Mutating a nanobody against a Ner DNA-binding domain

A phenylalanine, the only aromatic residue at the site, sits on a helix among aliphatic and acidic neighbours. It belongs to the target, a bacterial Ner winged helix-turn-helix DNA-binding domain-containing protein.

Target sequence: MKEDWHPADIIAAIRKKGSTLSAISRSVGLNSSTLNNALSRRWPKGERIIADFLETTPEKIWPSRYINYQIQRKNISNIVLKK

Starting nanobody (VHH): EVQLVESGGGLVQPGGSLRLSCAASGRTLGVNLMAWFRQAPGQEREFVAGIRLVISKQLYADSVRGRFTNSRDNSKNTLYLQMNSLRAEDTAVYYCAASLSLRLSLVRRPDAMDYWGQGTLVTVSS

Computed backbone of the complex, before any changes:
């Protein structure tokens, strides 16, 4: 199972591409600190904003936020089908 | 809502230069990509040059690299395309386009653009 990026690694990746989390937050019309919420909790829209800047997908940055949802859905479906 | 107005097109001899302008107005907060596209008669729109505004990252089509330079004047909210060493194959209607996306790879795609200008004609002819 792939691990989520550490918040420090996300911040560093943004800085290596020449920006900051606060600058990206402002660029989409949010308060400077608002995008920080995506680092600490599930927020699909904020996750998409960060992933778009980094040229990747939210699923690659936060696999646990998306893989756990898919595993849960699959398990429910398997229970229904196998009975 | 964003309005884009191109200017600076005209007739120029091969080897000459032109500078295109794209003035952006309206609610430009949230515009993160801007690009120039061109369309010759009977052709699809072709990416020419683009910029990711949050970091001023510029990209160019291979056919124009080294001849065209994209730049921005933040005080006038204007994107410029300096076109040098013009050739007959550069003849086209040039369009300014803008996108709300932060994803730089989309700057090359016309279908990813949210706003378009009306276009300015550039003719390179003897």
């Amino acid at each position: 199972m792939k691990e989520d990026w550490h918040p420090a690694d996300i911040i560093a990746a943004i800085r290596k591409k020449g920006s900051t989390l606060s600058a990206i937050s402002r660029s989409v019309g949010l308060n400077s600190s608002t995008l920080n919420n995506a680092l600490s909790r599930r927020w699909p829209k904020g996750e998409r904003i960060i992933a778009d800047f980094l040229e990747t997908t939210p699923e690659k940055i936060w696999p646990s936020r998306y893989i756990n949802y898919q595993i849960q859905r699959k398990n429910i479906s398997n229970i229904v089908l196998k009975k | 809502e964003v309005q884009l107005v191109e200017s600076g097109g005209g007739l120029v001899q091969p080897g000459g230069s032109l500078r295109l302008s794209c003035a952006a107005s309206g609610r430009t907060l949230g515009v993160n990509l801007m690009a120039w596209f061109r369309q010759a008669p009977g052709q699809e729109r072709e990416f020419v040059a683009g910029i990711r505004l949050v970091i001023s990252k510029q990209l160019y089509a291979d056919s124009v690299r080294g001849r065209f330079t994209n730049s921005r004047d933040n005080s006038k909210n204007t994107l410029y395309l300096q076109m040098n060493s013009l050739r007959a194959e550069d003849t086209a209607v040039y369009y300014c386009a803008a996108s709300l996306s932060l994803r730089l790879s989309l700057v090359r795609r016309p279908d990813a653009m949210d706003y378009w200008g009306q276009g300015t004609l550039v003719t390179v002819s003897s």

Nothing here is tested at the bench: structures and effects on binding are all computed. Numbering runs sequentially along each chain, not by an antibody scheme. Each trial mutates the working design, the best binder so far, and is compared with it. At first this is the starting nanobody, which has no reliable placement on the target.

Trial 1. Does L102→S, in CDR3, sort as a stronger binder, a weaker binder or no change? Prediction: a weaker binder. Neither version docks convincingly, so contacts cannot explain the cost of trading leucine for a small polar side chain. Leucine stays.

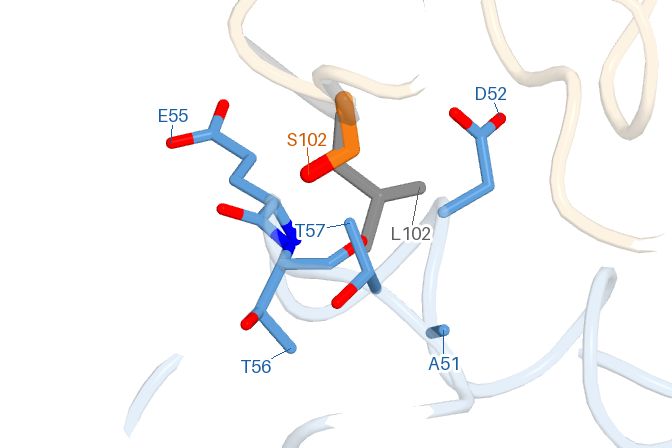
L102→S near target A51, D52, E55, T56 and T57, with the old binder overlaid on the new pose (old side chain gray, new orange, target residues blue). Throughout, dashed lines are the polar contacts of just the one model drawn; the discussion ignores those that don't recur across predictions.

Trial 2. Does binding drop with N32→D, in CDR1? Prediction: yes, it drops. A neutral amide becomes a negative carboxylate of similar size, but the pose is uncertain before and after, leaving the cause open. The mutation is discarded.

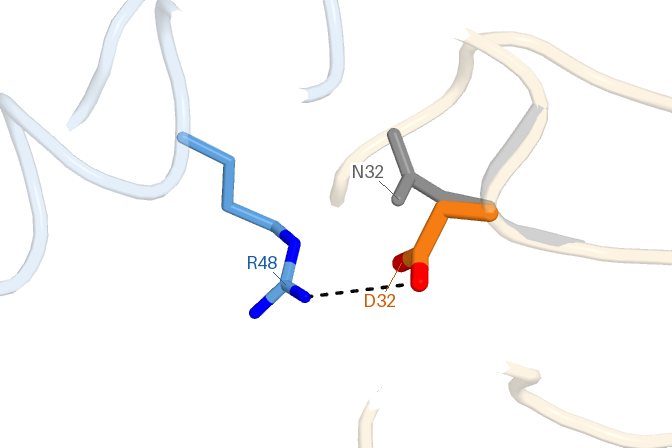
N32→D near target R48, with the old binder overlaid on the new pose.

Trial 3. Would R52→K, in CDR2, give a better binder than the working design? Prediction: no, an equivalent one. Lysine keeps the positive charge and rests against target F53, whereas the arginine version has no settled pose. That contact brings no clear gain, so arginine stays.

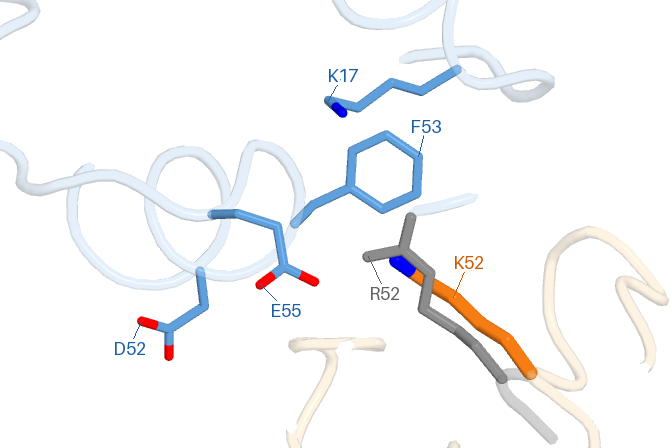
R52→K with target K17, D52, F53 and E55.

Trial 4. Compared with the working design, does the N32→L version show improved binding? Prediction: no, binding declines. A hydrophobic side chain at this CDR1 position loses, as the acidic one does, again without a dependable pose to explain why. It is set aside.

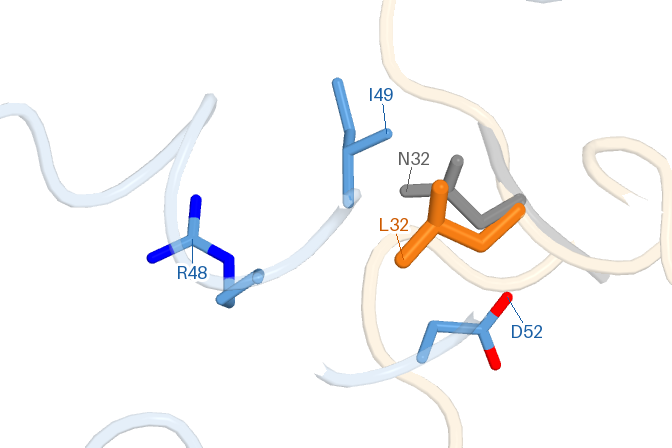
N32→L near target R48, I49 and D52, with the old binder overlaid on the new pose.

Trial 5. Does L29→I + V54→I improve affinity? Prediction: yes, affinity improves. A definite pose emerges, with I54 in CDR2 packed against target A23, I24 and F53, while I29 in CDR1 only grazes target R26 and G29. The extra carbon at 54 may fill that hydrophobic patch better, but neither mutation is tested alone. Both enter the working design.

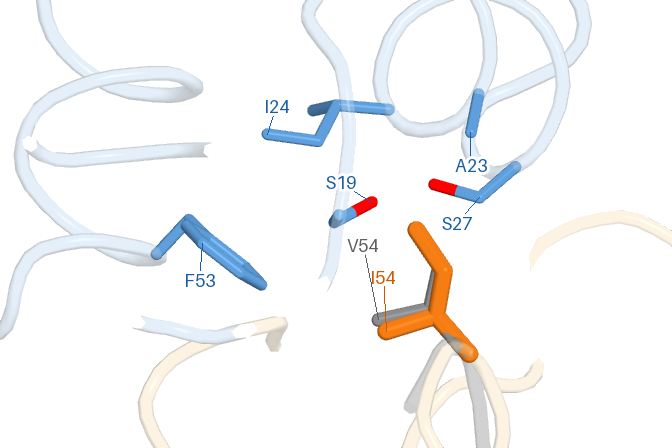
V54→I with target S19, A23, I24, S27 and F53.

Trial 6. Where does I54→Y + R103→Q belong: stronger, weaker or unchanged? Prediction: a much weaker binder. Beforehand, I54 covers the hydrophobic patch, and R103 in CDR3 lies against target D52 and E55, forming a salt bridge to D52 and a hydrogen bond to the backbone of target T56. Afterwards, no reliable pose remains. Tyrosine's bulk, the lost charge or both could be responsible, and neither mutation is kept.

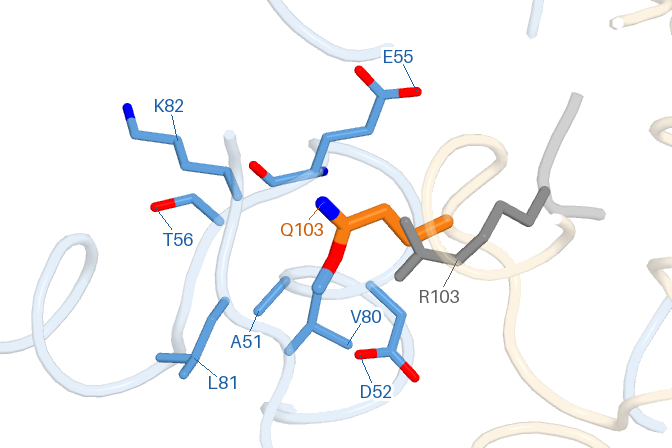
R103→Q with target A51, D52, E55, T56, V80, L81 and K82.

Trial 7. Does binding fall with N32→Q? Prediction: no, it climbs sharply. Asparagine merely brushes target S27 and V28, whereas glutamine hydrogen-bonds to both the side chain and backbone of S27. Binder L102 also gains packing against target I49. One more methylene seems to bring the amide within reach, offering bonds that the shorter aspartate and nonpolar leucine would not match. Q32 is carried forward.

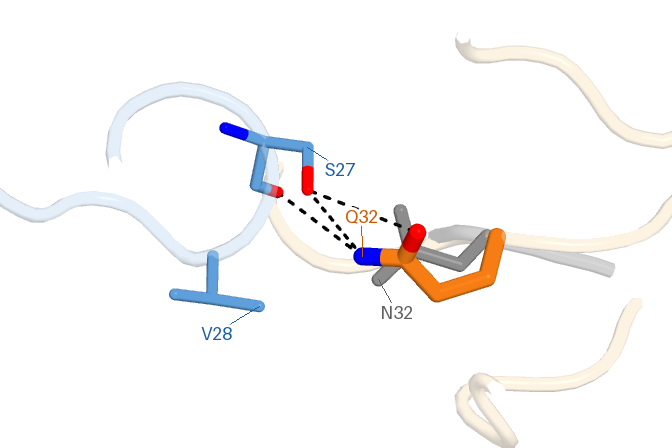
N32→Q with target S27 and V28.

Trial 8. Would making I54→Y + R103→K yield a better binder? Prediction: no, a far worse one. In the working design, I54 now touches target I24 and S27, and R103 pairs with target D52. The variant cannot be placed with confidence. Keeping a positive charge at 103 is thus not enough alongside tyrosine, though the two effects cannot be separated. Both are dropped.

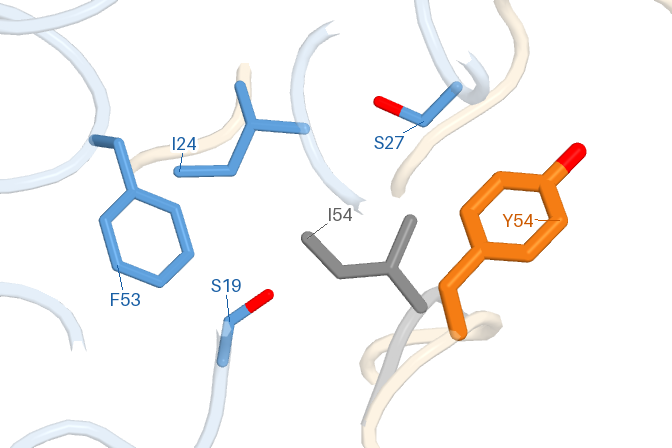
I54→Y near target S19, I24, S27 and F53, with the variant overlaid on the earlier pose.

Trial 9. Is binding better with S105→F, in CDR3, than in the working design? Prediction: no, it declines steeply. Serine hydrogen-bonds to target E55 through both its backbone and its hydroxyl. Phenylalanine hardly meets that glutamate, and binder L104 loses its own backbone bond to it. The ring lacks a hydroxyl and probably displaces this stretch of loop. Serine stays.

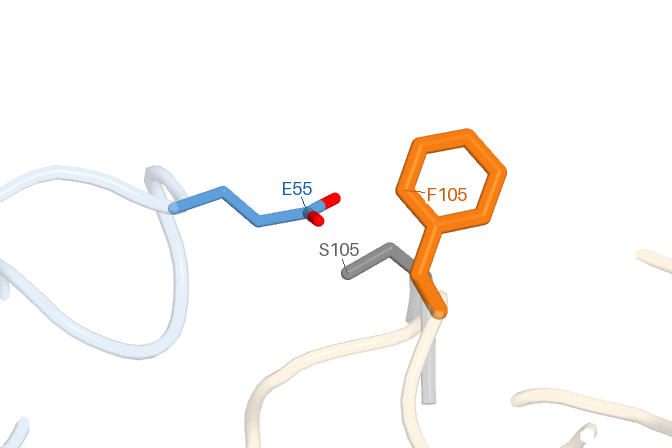
S105→F with target E55.

Trial 10. Does R52→K + S105→P raise affinity? Prediction: no, affinity drops greatly. R52's packing on target F53 and S105's bonds to target E55 give way to an uncertain pose. Proline, lacking both a backbone NH and a hydroxyl, is the likelier cause, since lysine alone is neutral in trial 3, albeit on an earlier design. The pair is rejected.

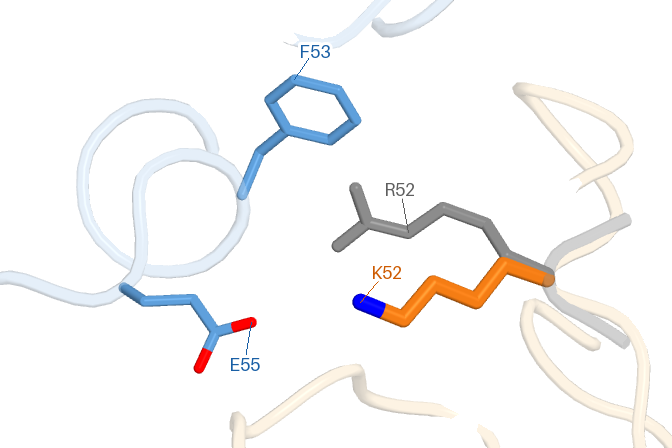
R52→K near target F53 and E55, with the variant overlaid on the earlier pose.

Trial 11. Is I54→M + R103→H stronger, weaker or the same as a binder? Prediction: much weaker. No trustworthy pose survives to replace I54's contacts with target I24 and S27 or R103's salt bridge to target D52. Histidine is shorter than arginine and mostly uncharged, and methionine is more flexible than isoleucine. Either could matter, and neither is kept.

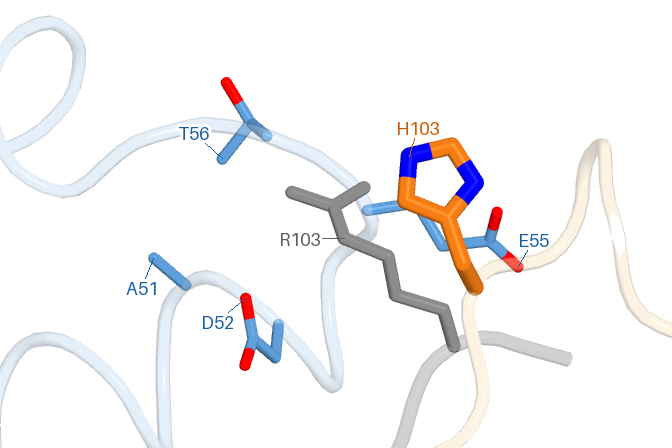
R103→H near target A51, D52, E55 and T56, with the variant overlaid on the earlier pose.

Trial 12. Does L104→H, in CDR3, lower binding? Prediction: yes, it drops. Both residues hydrogen-bond to target E55 through their backbone, so the contacts do not account for the loss. Leucine stays.

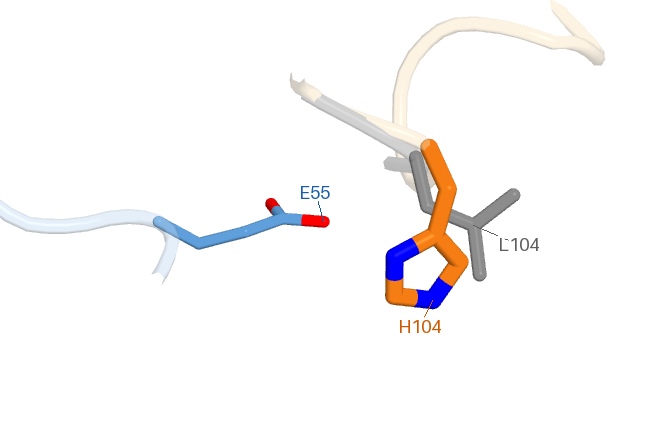
L104→H with target E55.

Trial 13. Would ordering R52→L deliver a better binder? Prediction: yes, a better one. Leucine leans on target F53 as arginine does. Binder I55 now reaches that ring too, while binder L102 loses contact with target I49. A nonpolar side chain may let CDR2 settle around the ring more snugly than long, charged arginine or lysine allows. L52 joins the working design.

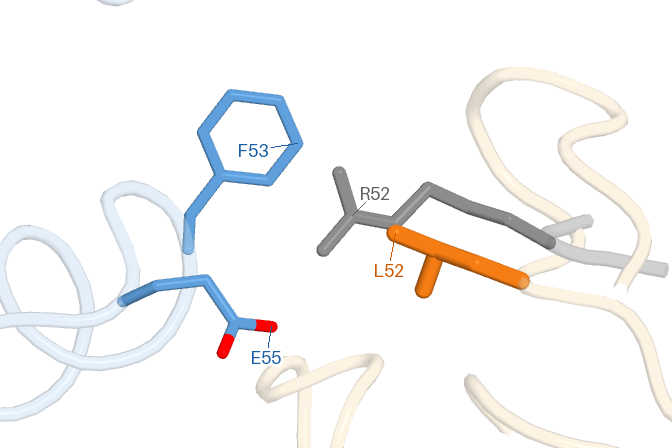
R52→L with target F53 and E55.

Trial 14. Against the working design, does L52→V + S105→N improve binding? Prediction: no, binding declines severely. Valine keeps no consistent contact, and binder I55 also leaves target F53. Asparagine only skims target E55, and binder L104 loses its backbone bond there. New packing by L102 on target I49 and L104 on target F53 does not compensate. Valine may be too short and asparagine too large, but their shares are unknown. Both are discarded.

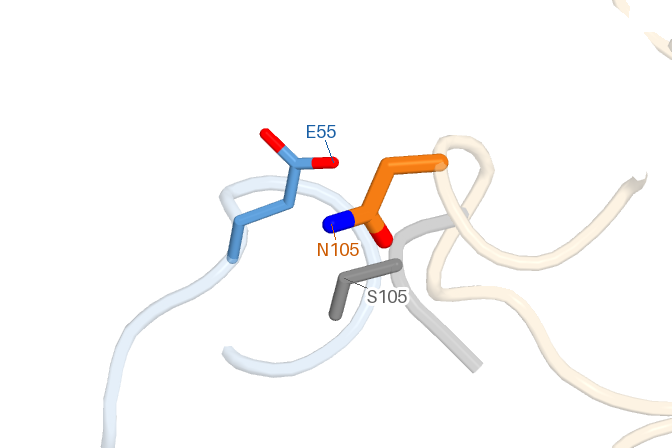
S105→N with target E55.

Trial 15. Does L102→P increase affinity? Prediction: no, affinity falls steeply. Leucine sits against target F53, and proline touches both that ring and target D52, so the contacts alone do not explain the fall. Proline may strain CDR3 or cover the ring less fully. Leucine is retained.

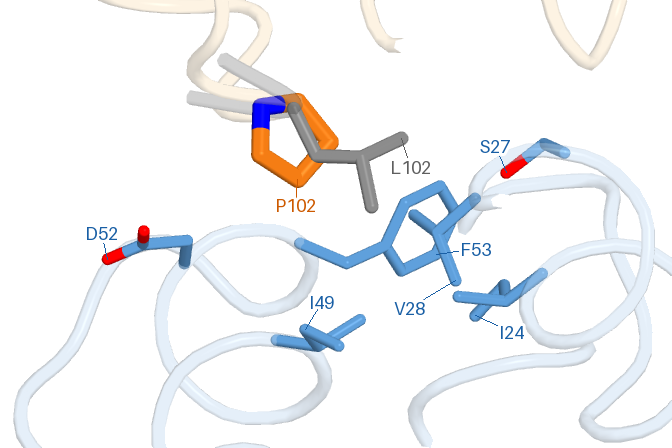
L102→P with target I24, S27, V28, I49, D52 and F53.

Trial 16. Which bin takes L104→P: stronger, weaker or no change? Prediction: a much weaker binder. Proline rests on target E55 but has no NH to donate leucine's backbone hydrogen bond. Binder L102 gains target I49, yet L52 and I55 lose target F53, and I54 loses target A23. A disturbance in CDR3 thus appears to spread to CDR2. The mutation is rejected.

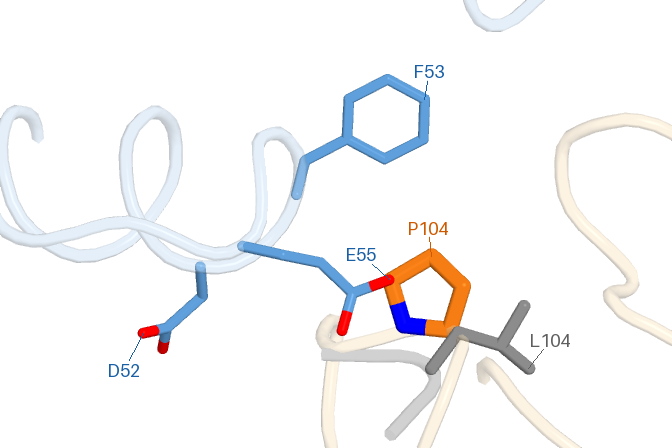
L104→P with target D52, F53 and E55.

Trial 17. Does binding drop with R103→Q alone? Prediction: yes, it drops. Glutamine still touches target D52 but loses the salt bridge, the packing on target E55 and the bond to the backbone of target T56. Arginine's charge and reach probably both count, and it stays. The larger fall in trial 6 suggests an added cost from tyrosine at 54, though the designs differ elsewhere.

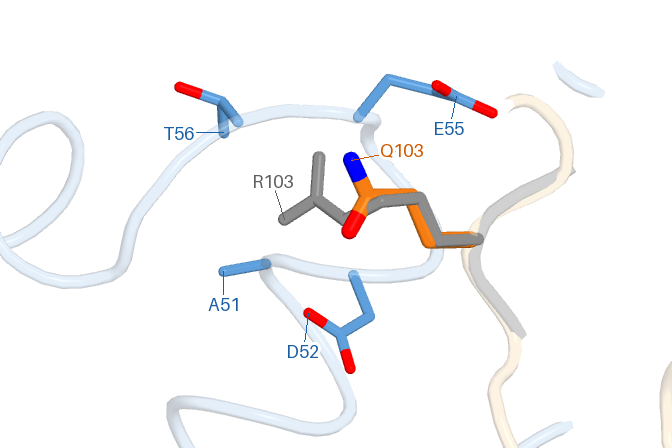
R103→Q with target A51, D52, E55 and T56.

Trial 18. Would L102→K make a better binder? Prediction: no, a far worse one. Leucine packs against target F53, while the lysine variant has no credible pose. A charge is probably costly to bury there, and the losses with serine and proline also fit a preference for a sizeable nonpolar side chain. Leucine stays.

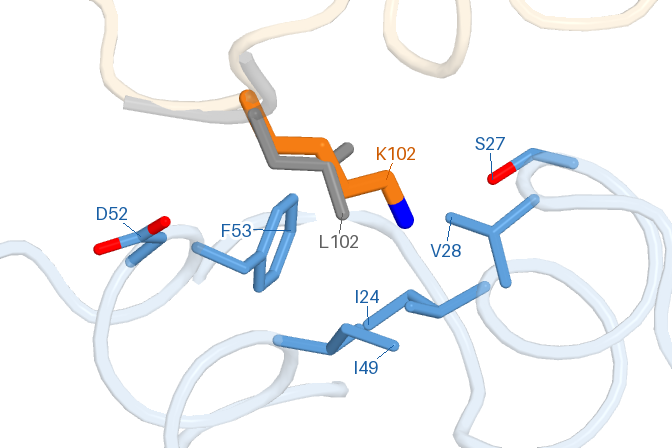
L102→K near target I24, S27, V28, I49, D52 and F53, with the variant overlaid on the earlier pose.

Trial 19. Does the S105→I version bind better than the working design? Prediction: no, binding declines sharply. The pose shifts, isoleucine finds no lasting contact, and the hydrogen bonds from binder positions 104 and 105 to target E55 disappear. As with phenylalanine, a bulky hydrophobic group seems unable to stand in for a small hydroxyl. Serine is kept.

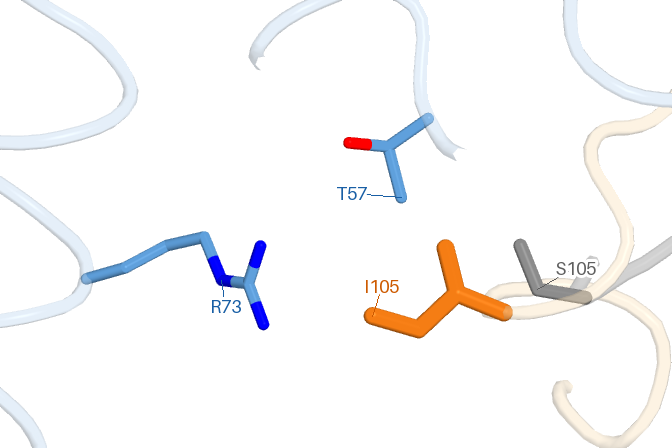
S105→I near target T57 and R73, with the old binder overlaid on the new pose.

The best design is the one from trial 13, carrying L29→I + N32→Q + R52→L + V54→I. It is predicted to bind far better than the start, with a confidently modelled interface.

Final sequence: EVQLVESGGGLVQPGGSLRLSCAASGRTIGVQLMAWFRQAPGQEREFVAGILLIISKQLYADSVRGRFTNSRDNSKNTLYLQMNSLRAEDTAVYYCAASLSLRLSLVRRPDAMDYWGQGTLVTVSS

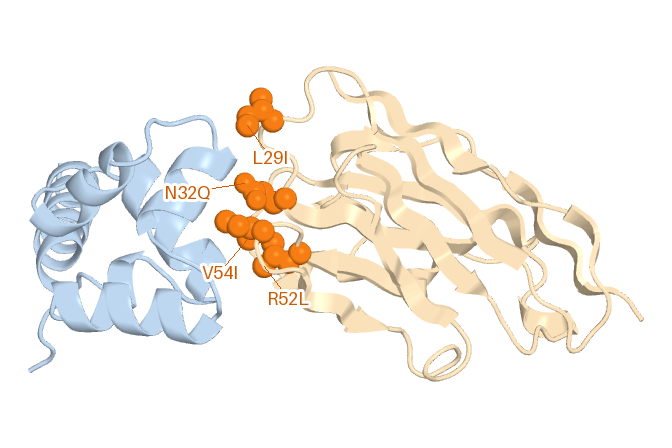
The final complex, with the target pale blue, the binder pale orange and side chains that differ from the start as orange spheres.

The predictions favor aliphatic packing around target F53, supplied by binder L52, I55 and L102. Binder I55 also meets target G18 and S19, and I54 extends the cover to target A23 and I24. Polar contacts complete the interface: a long amide at binder position 32 for target S27, arginine at 103 for target D52 and the T56 backbone, and the backbones of L104 and S105, with serine's hydroxyl, for target E55.

On the binder, the predictions disfavor aspartate or leucine at 32, serine, lysine or proline at 102, glutamine at 103, histidine or proline at 104, and bulky hydrophobic residues at 105. Valine at 52, tyrosine or methionine at 54, lysine or histidine at 103, and asparagine or proline at 105 appear only in losing pairs, so the case against each is less certain.